Target, thiamine phosphate synthase from Acinetobacter: TVHLKQSQLMSLHKGDLEVGVRFIAACHDAVSLQHAQQIGCDAVFVSPVKVTATHPDVSALGWDRFADLIEKCQIPVFALGGMSPDDLATAQQHGAYGLAGVRKFL

Starting nanobody (VHH): QVQLQESGGGLVQPGGSLRLSCAASGSSISGYLMGWYRQPPGKQREWVATIKTNGNPNYADSVKGRFAISRDNAKNTVYLQMNDLKPEDTAVYYCNARRGGRSSWGQGTQVTVSS

The site comprises two helical stretches of the target and the loops that follow them. One stretch carries the acidic Asp64, Asp68 and Glu71, and the other Gln92, Gln93 and His94. The starting binder hydrogen-bonds to exposed target backbone through CDR2, reaches the aspartates with CDR3, and rests framework residues Tyr37 and Trp47 against target Gln93.

All structures and outcomes here are computed predictions, plausible but untested by experiment. Numbering runs sequentially along each chain, and substitutions are always in the binder.

Round 1 makes T50N/K52R in CDR2. Thr50 lies against target Gln93 and hydrogen-bonds to its backbone, while Lys52 bonds to the backbone of target Ile70 and Cys73. The variant ranks far worse than the starting sequence. It cannot be placed reliably on the target, so neither substitution can be singled out.

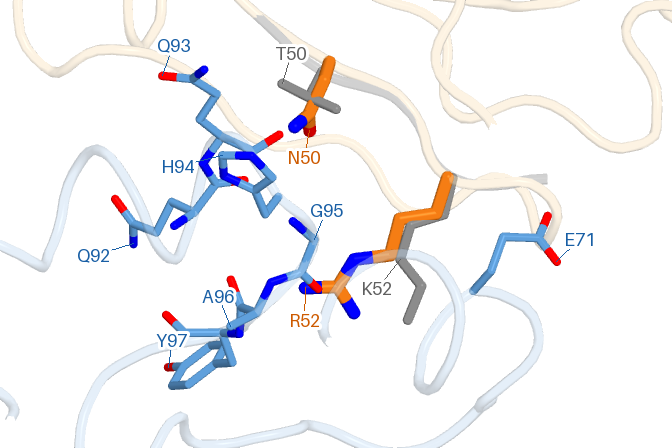
T50N/K52R overlaid on the parent pose near target Glu71 and Gln92 to Tyr97, with old side chains gray, new ones orange and target residues blue. Only one of the repeated predictions is pictured each time, with dashes for its possible hydrogen bonds; only those that persist from model to model count as bonds in the text.

Round 2, T50N/T53K, again replaces the threonine at target Gln93, along with Thr53, which leans on target Glu71. It is predicted to impair binding severely, and no dependable pose emerges. Asn50 is common to both rounds so far, which casts suspicion on it without isolating it.

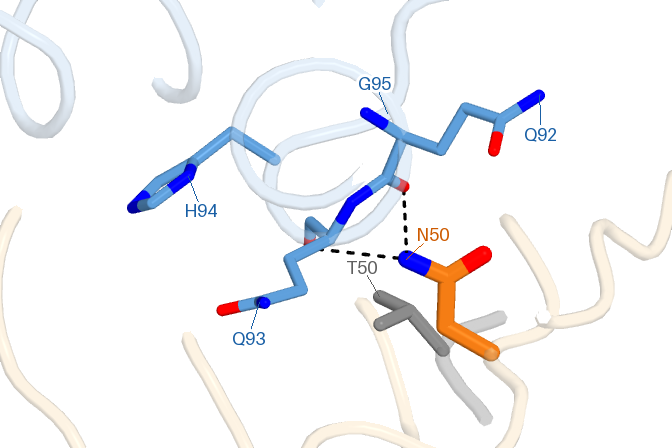
T50N beside target Gln92, Gln93, His94 and Gly95.

In round 3, N58H changes a CDR2 asparagine that contacts target Gln92 and bonds to the backbone of both Gln92 and Ala96. The design ranks worse, and its placement is uncertain. A histidine ring probably cannot reproduce the hydrogen-bond geometry of the compact amide.

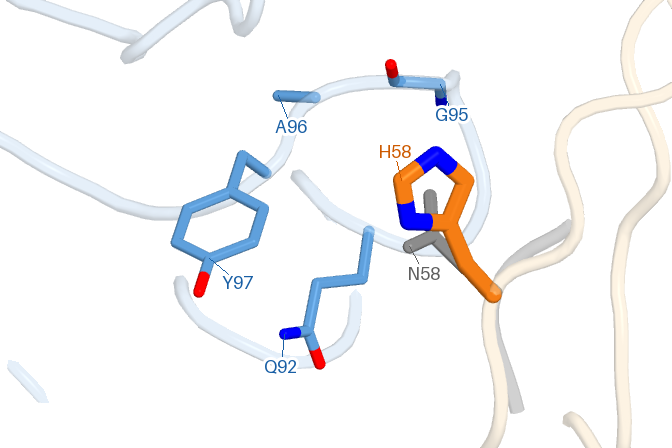
N58H with target Gln92, Gly95, Ala96 and Tyr97.

Round 4 tries N58S/R98Y, altering the same asparagine and Arg98 of CDR3, which forms a salt bridge with target Asp64. The pair underperforms heavily in silico and yields no trustworthy pose. Serine may be too short to span the backbone groups, and tyrosine has no charge to offer the aspartate.

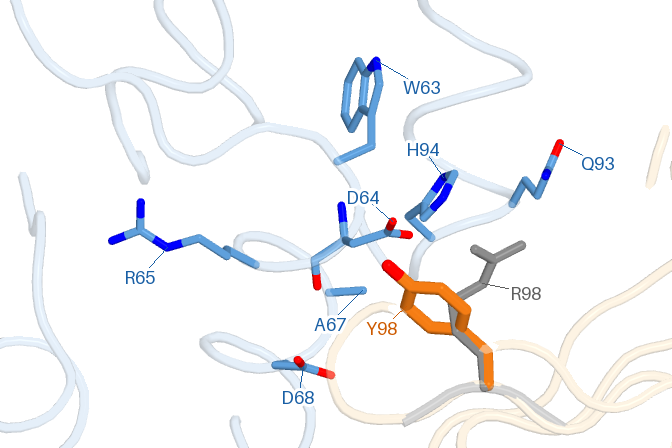
R98Y overlaid on the parent pose, near target Asp64, Asp68 and His94.

Round 5 combines K52R/N54L. Lys52 holds the backbone of target Ile70 and Cys73 and rests on Gly95, whereas Asn54 only grazes target Cys73 and Gln74. The variant ranks better and becomes the parent sequence.

Arg52 keeps the lysine's bonds, adds one to the backbone of target Gly95, and lies along target Ile70 and Glu71. Leu54 settles against target Lys72 and Gln74. Elsewhere, binder Thr50 bonds to the backbone of target Gln92, binder Arg71 forms a salt bridge with target Glu71, and Trp47 leaves target Ala89. A guanidinium group donates hydrogen bonds in several directions, which likely suits this cluster of carbonyls, though leucine may share the credit. The result also points to Asn50 as the problem in round 1.

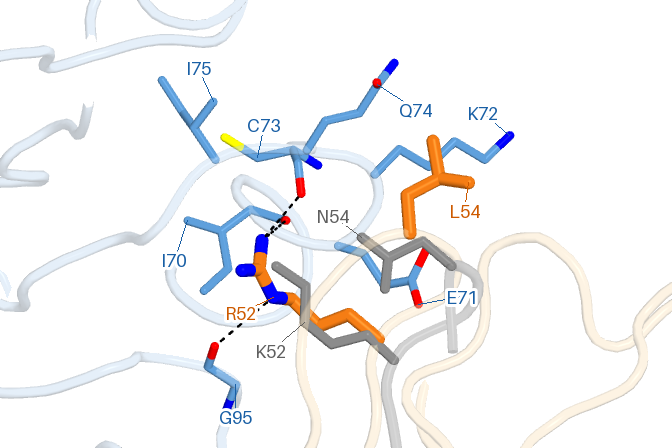
K52R/N54L among target Ile70 to Ile75 and Gly95.

Round 6 introduces L33Y/R98L. In the new parent, Leu33 of CDR1 and Arg98 both sit against target His94. The change is predicted to be very damaging, with no credible pose to inspect. Tyrosine may crowd the histidine, or leucine may be a poor match for the acidic surface nearby.

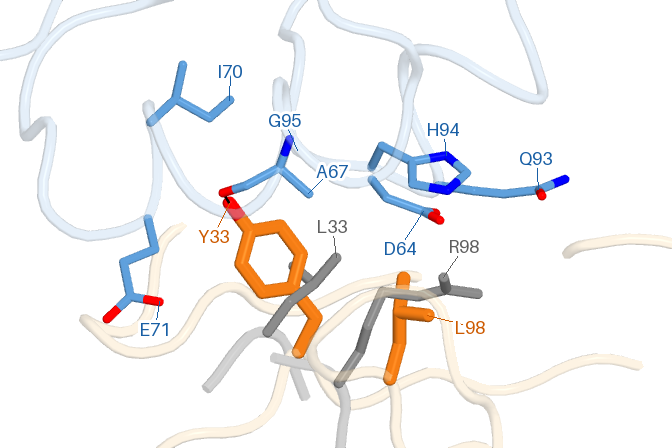
L33Y/R98L near target Asp64, Glu71 and His94.

Round 7 makes T53S/Y59H. Thr53 bonds to target Glu71 through both backbone and side chain, and Tyr59 just brushes target Gln92. This design outperforms the parent in silico, and both substitutions are carried forward. Ser53 now uses its backbone to engage the side chain and backbone of target Glu71, while His59 stays peripheral. Losing the methyl group may let the loop sit closer, but the two effects are not separated.

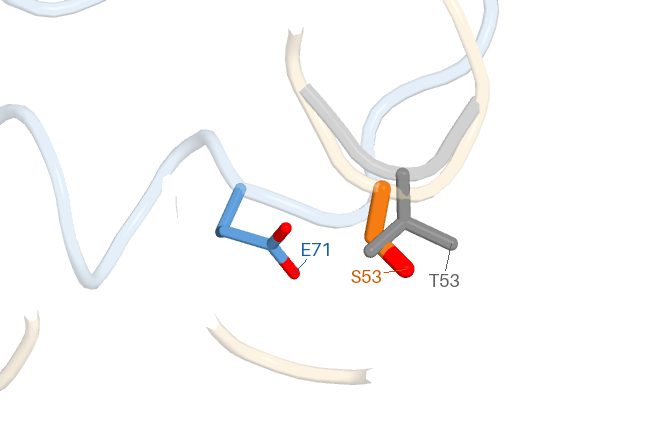
T53S next to target Glu71.

In round 8, G31K/S53K replaces Gly31, on the fringe of target Glu71 and Lys72, and the serine bonded to Glu71. It ranks worse. Lys31 finds no lasting partner. Lys53 gains a salt bridge to target Glu71 but gives up its backbone bonds, and binder Thr50 and Arg52 also lose contacts. The charge pair apparently does not repay a looser fit of CDR2.

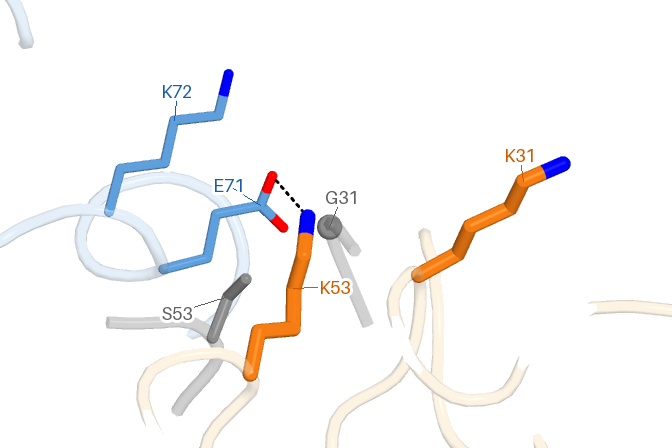
G31K/S53K with target Glu71 and Lys72.

Round 9 tests S30P/T50P. Ser30 scarcely reaches target Lys72, while Thr50 bonds to the backbone of target Gln92 and contacts Gln93. The prolines are predicted to impair binding greatly. Pro30 makes no stable contact, Pro50 only skims the glutamines, and binder Asn58 loses its bond to target Gln92. Proline lacks the threonine hydroxyl and may also distort the strand.

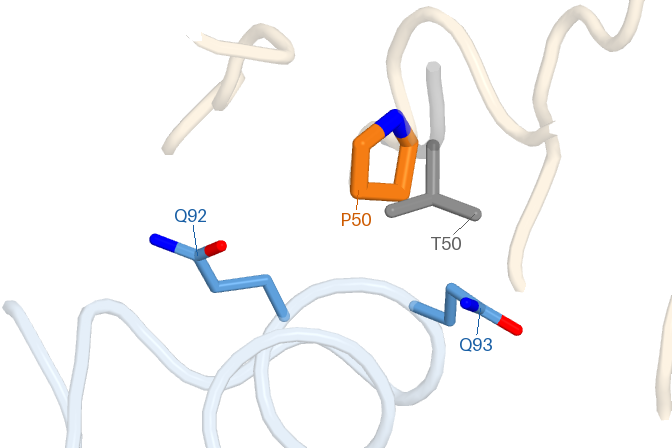
T50P beside target Gln92 and Gln93.

Round 10, R52N/S53K, exchanges the serine at target Glu71 and the arginine that now bonds to the backbone of target Ile70, Cys73, Ile75 and Gly95. It ranks far worse and gives no reliable pose. Asparagine is probably too short for that network, and Lys53 is already suspect.

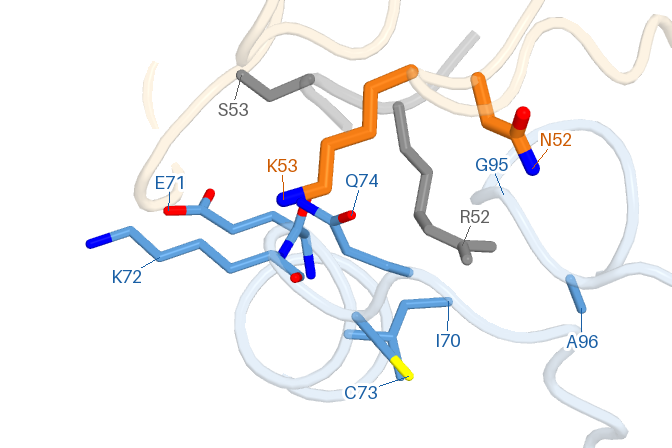
R52N/S53K near target Ile70 to Gln74 and Gly95.

Round 11 pairs S53Y/R98N. Ser53 holds target Glu71, and in this parent Arg98 forms a salt bridge with target Asp64 while bonding to and resting on His94. The variant underperforms by a wide margin in silico. Tyr53 lies on target Lys72, which binder Leu54 no longer touches, and Asn98 has no consistent partner. Losses at either position could account for the drop.

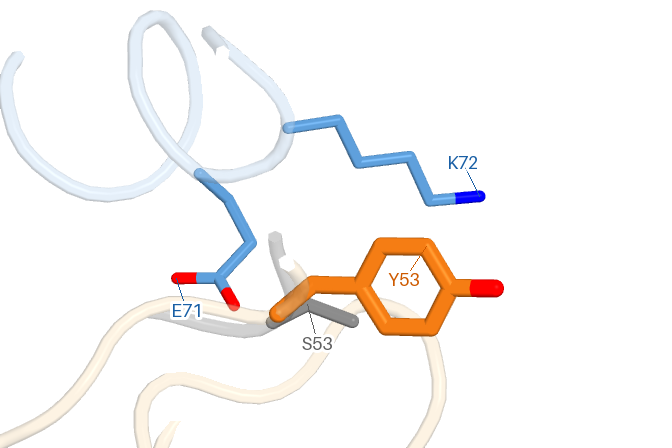
S53Y with target Glu71 and Lys72.

In round 12, R52V/G101S changes the backbone-binding arginine and a CDR3 glycine at the edge of target Asp64. The pair is predicted to be highly damaging. Val52 touches target Glu71 and Gly95, but its side chain cannot hydrogen-bond, and binder Ser53 loses a bond to Glu71. Ser101 remains marginal, so the missing arginine is the likelier cause.

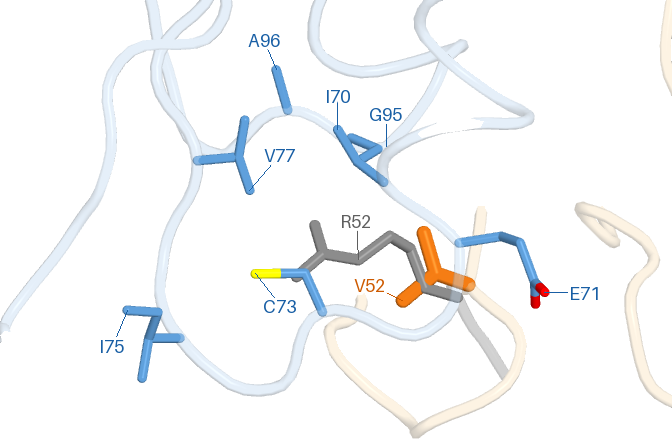
R52V among target Ile70, Glu71, Cys73, Ile75 and Gly95.

Round 13 makes Y32T/R52Y, replacing Tyr32, which hardly meets target Glu71, and the same arginine. It ranks far worse. Thr32 stays peripheral, and the binder shifts, with Tyr52 lying along target Gln74 to Pro76 and bonding to the backbone of Val77, Gly95 and Tyr97. Other contacts form, but binder Leu33 leaves target His94 and Thr50 leaves the glutamines. The new arrangement seems a poor exchange for the one around arginine.

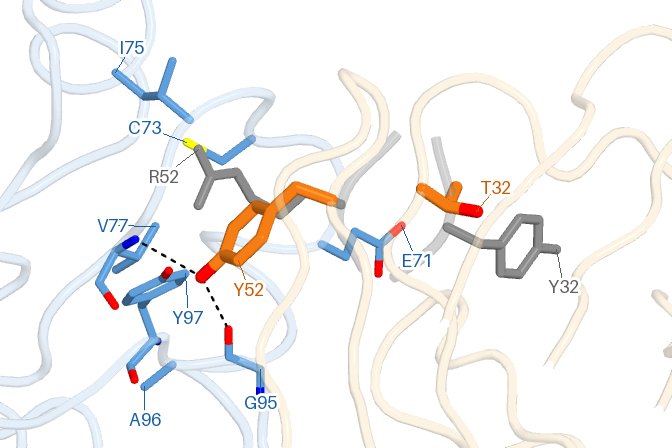
Y32T/R52Y with the parent overlaid on the new pose, near target Ile75, Val77, Gly95 and Tyr97.

Round 14 tries S30K/N56D. Ser30 is in faint contact with target Lys72, and Asn56 has no regular partner. The substitutions are predicted to impair binding sharply, leaving the pose unresolved. The parent's contacts do not explain this.

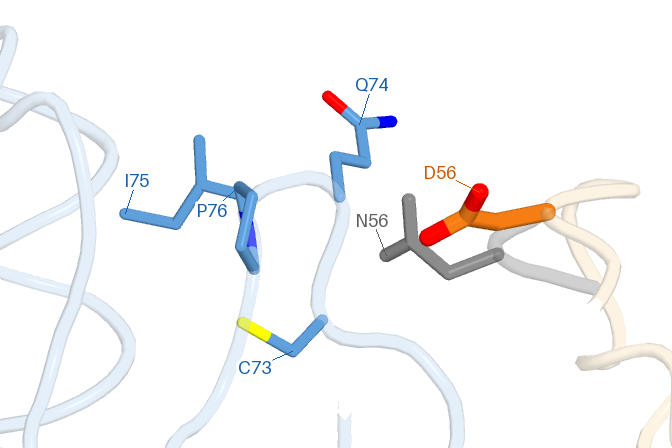
N56D near target Cys73 to Pro76.

Round 15, L33I/S53N, alters the leucine on target His94 and the serine on target Glu71. The design strongly underperforms in silico. Ile33 contacts target Ala67 and Glu71 instead, Asn53 touches Glu71 without hydrogen bonds, and binder Thr50 loses its bond to target Gln92. Even modest changes of shape appear able to unseat this region.

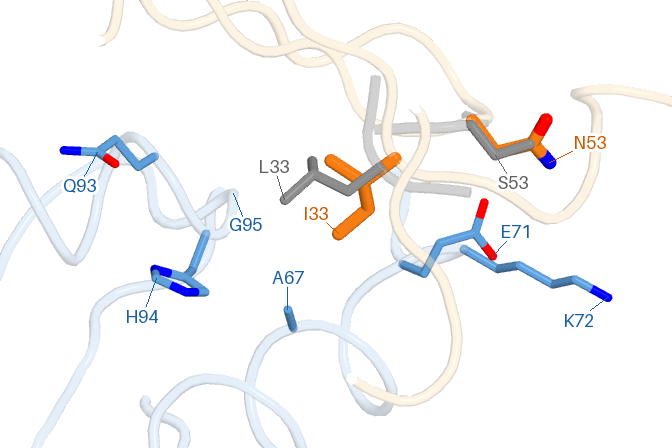
L33I/S53N with target Ala67, Glu71 and His94.

In round 16, R52H/N58I replaces the arginine bridging the target's two loops and the asparagine bonded to target Gln92 and Ala96. It ranks far worse. His52 reaches only target Gly95, and Ile58 lies against target Gln92, Gly95 and Ala96 without bonding. Binder Ser53 rearranges its bonds, and Arg98 loses its bond to target His94. Covering exposed backbone is probably no substitute for satisfying its polar groups.

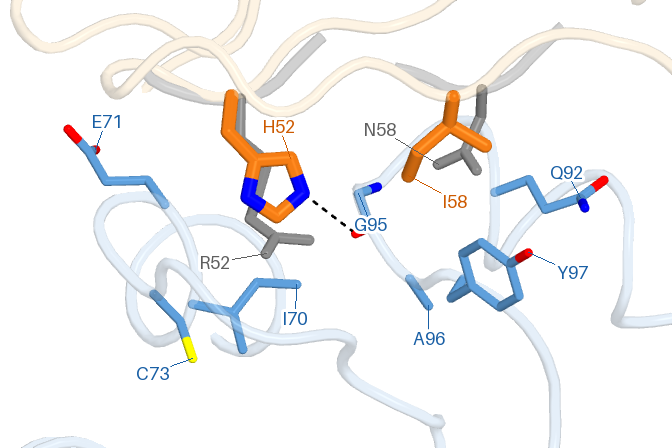
R52H/N58I near target Ile70, Cys73, Gln92, Gly95 and Ala96.

Round 17 makes S103D, at a CDR3 position with no persistent target contact. It is predicted to improve binding greatly and is kept. Asp103 also has no steady contact, yet the backbone of binder Leu33 gains a bond to target Glu71, and Asn56 gains one to the backbone of target Gln74. Direct contacts do not explain the effect, which may act through the conformation of CDR3.

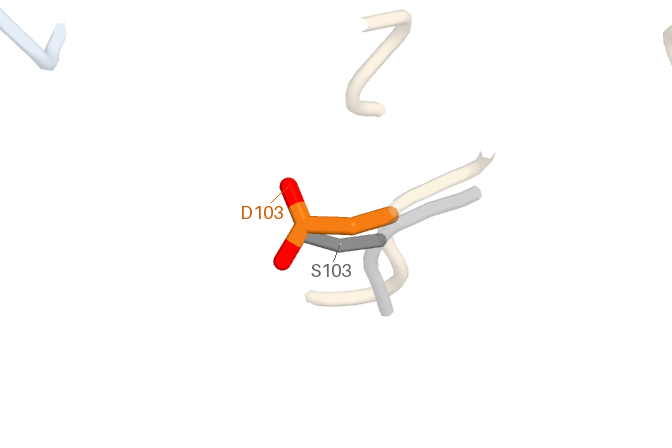
S103D, with no target residue near enough to be drawn.

The best design overall carries K52R/T53S/N54L/Y59H/S103D. It ranks far better than the start, and its interface is predicted with moderate confidence.

Final sequence: QVQLQESGGGLVQPGGSLRLSCAASGSSISGYLMGWYRQPPGKQREWVATIRSLGNPNHADSVKGRFAISRDNAKNTVYLQMNDLKPEDTAVYYCNARRGGRDSWGQGTQVTVSS

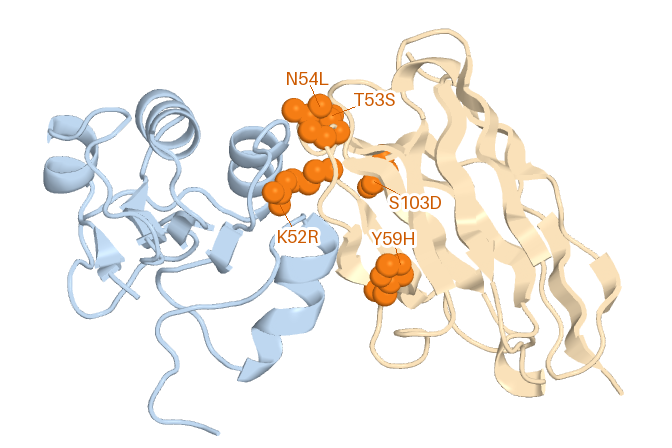
The final complex, with the target pale blue, the binder pale orange and side chains that differ from the start as orange spheres.

The predictions favor a binder whose CDR2 hydrogen-bonds to the backbone exposed where the target's helices give way to loops. Arg52 is central, reaching target Ile70, Cys73, Ile75 and Gly95. Compact polar residues support it: Thr50 at target Gln92, Asn58 at target Gln92 and Ala96, Asn56 at target Gln74, and a small Ser53 at target Glu71. Around this core, the favored design has Leu54 against target Lys72 and Gln74, Trp47 against target Gln92 and Gln93, Leu33 and Arg98 at target His94, and the Gly100 backbone at target Asp68. Asp103 is the only gain traced to a single substitution, so positions outside the contact surface deserve attention too.

The predictions disfavor histidine at binder position 58. They also disfavor designs with shorter or aromatic residues at 52, larger ones at 53, or replacements for Leu33, Thr50 or Arg98, although that evidence comes from paired substitutions. Where a variant trades backbone hydrogen bonds for a salt bridge or nonpolar contact, it ranks worse.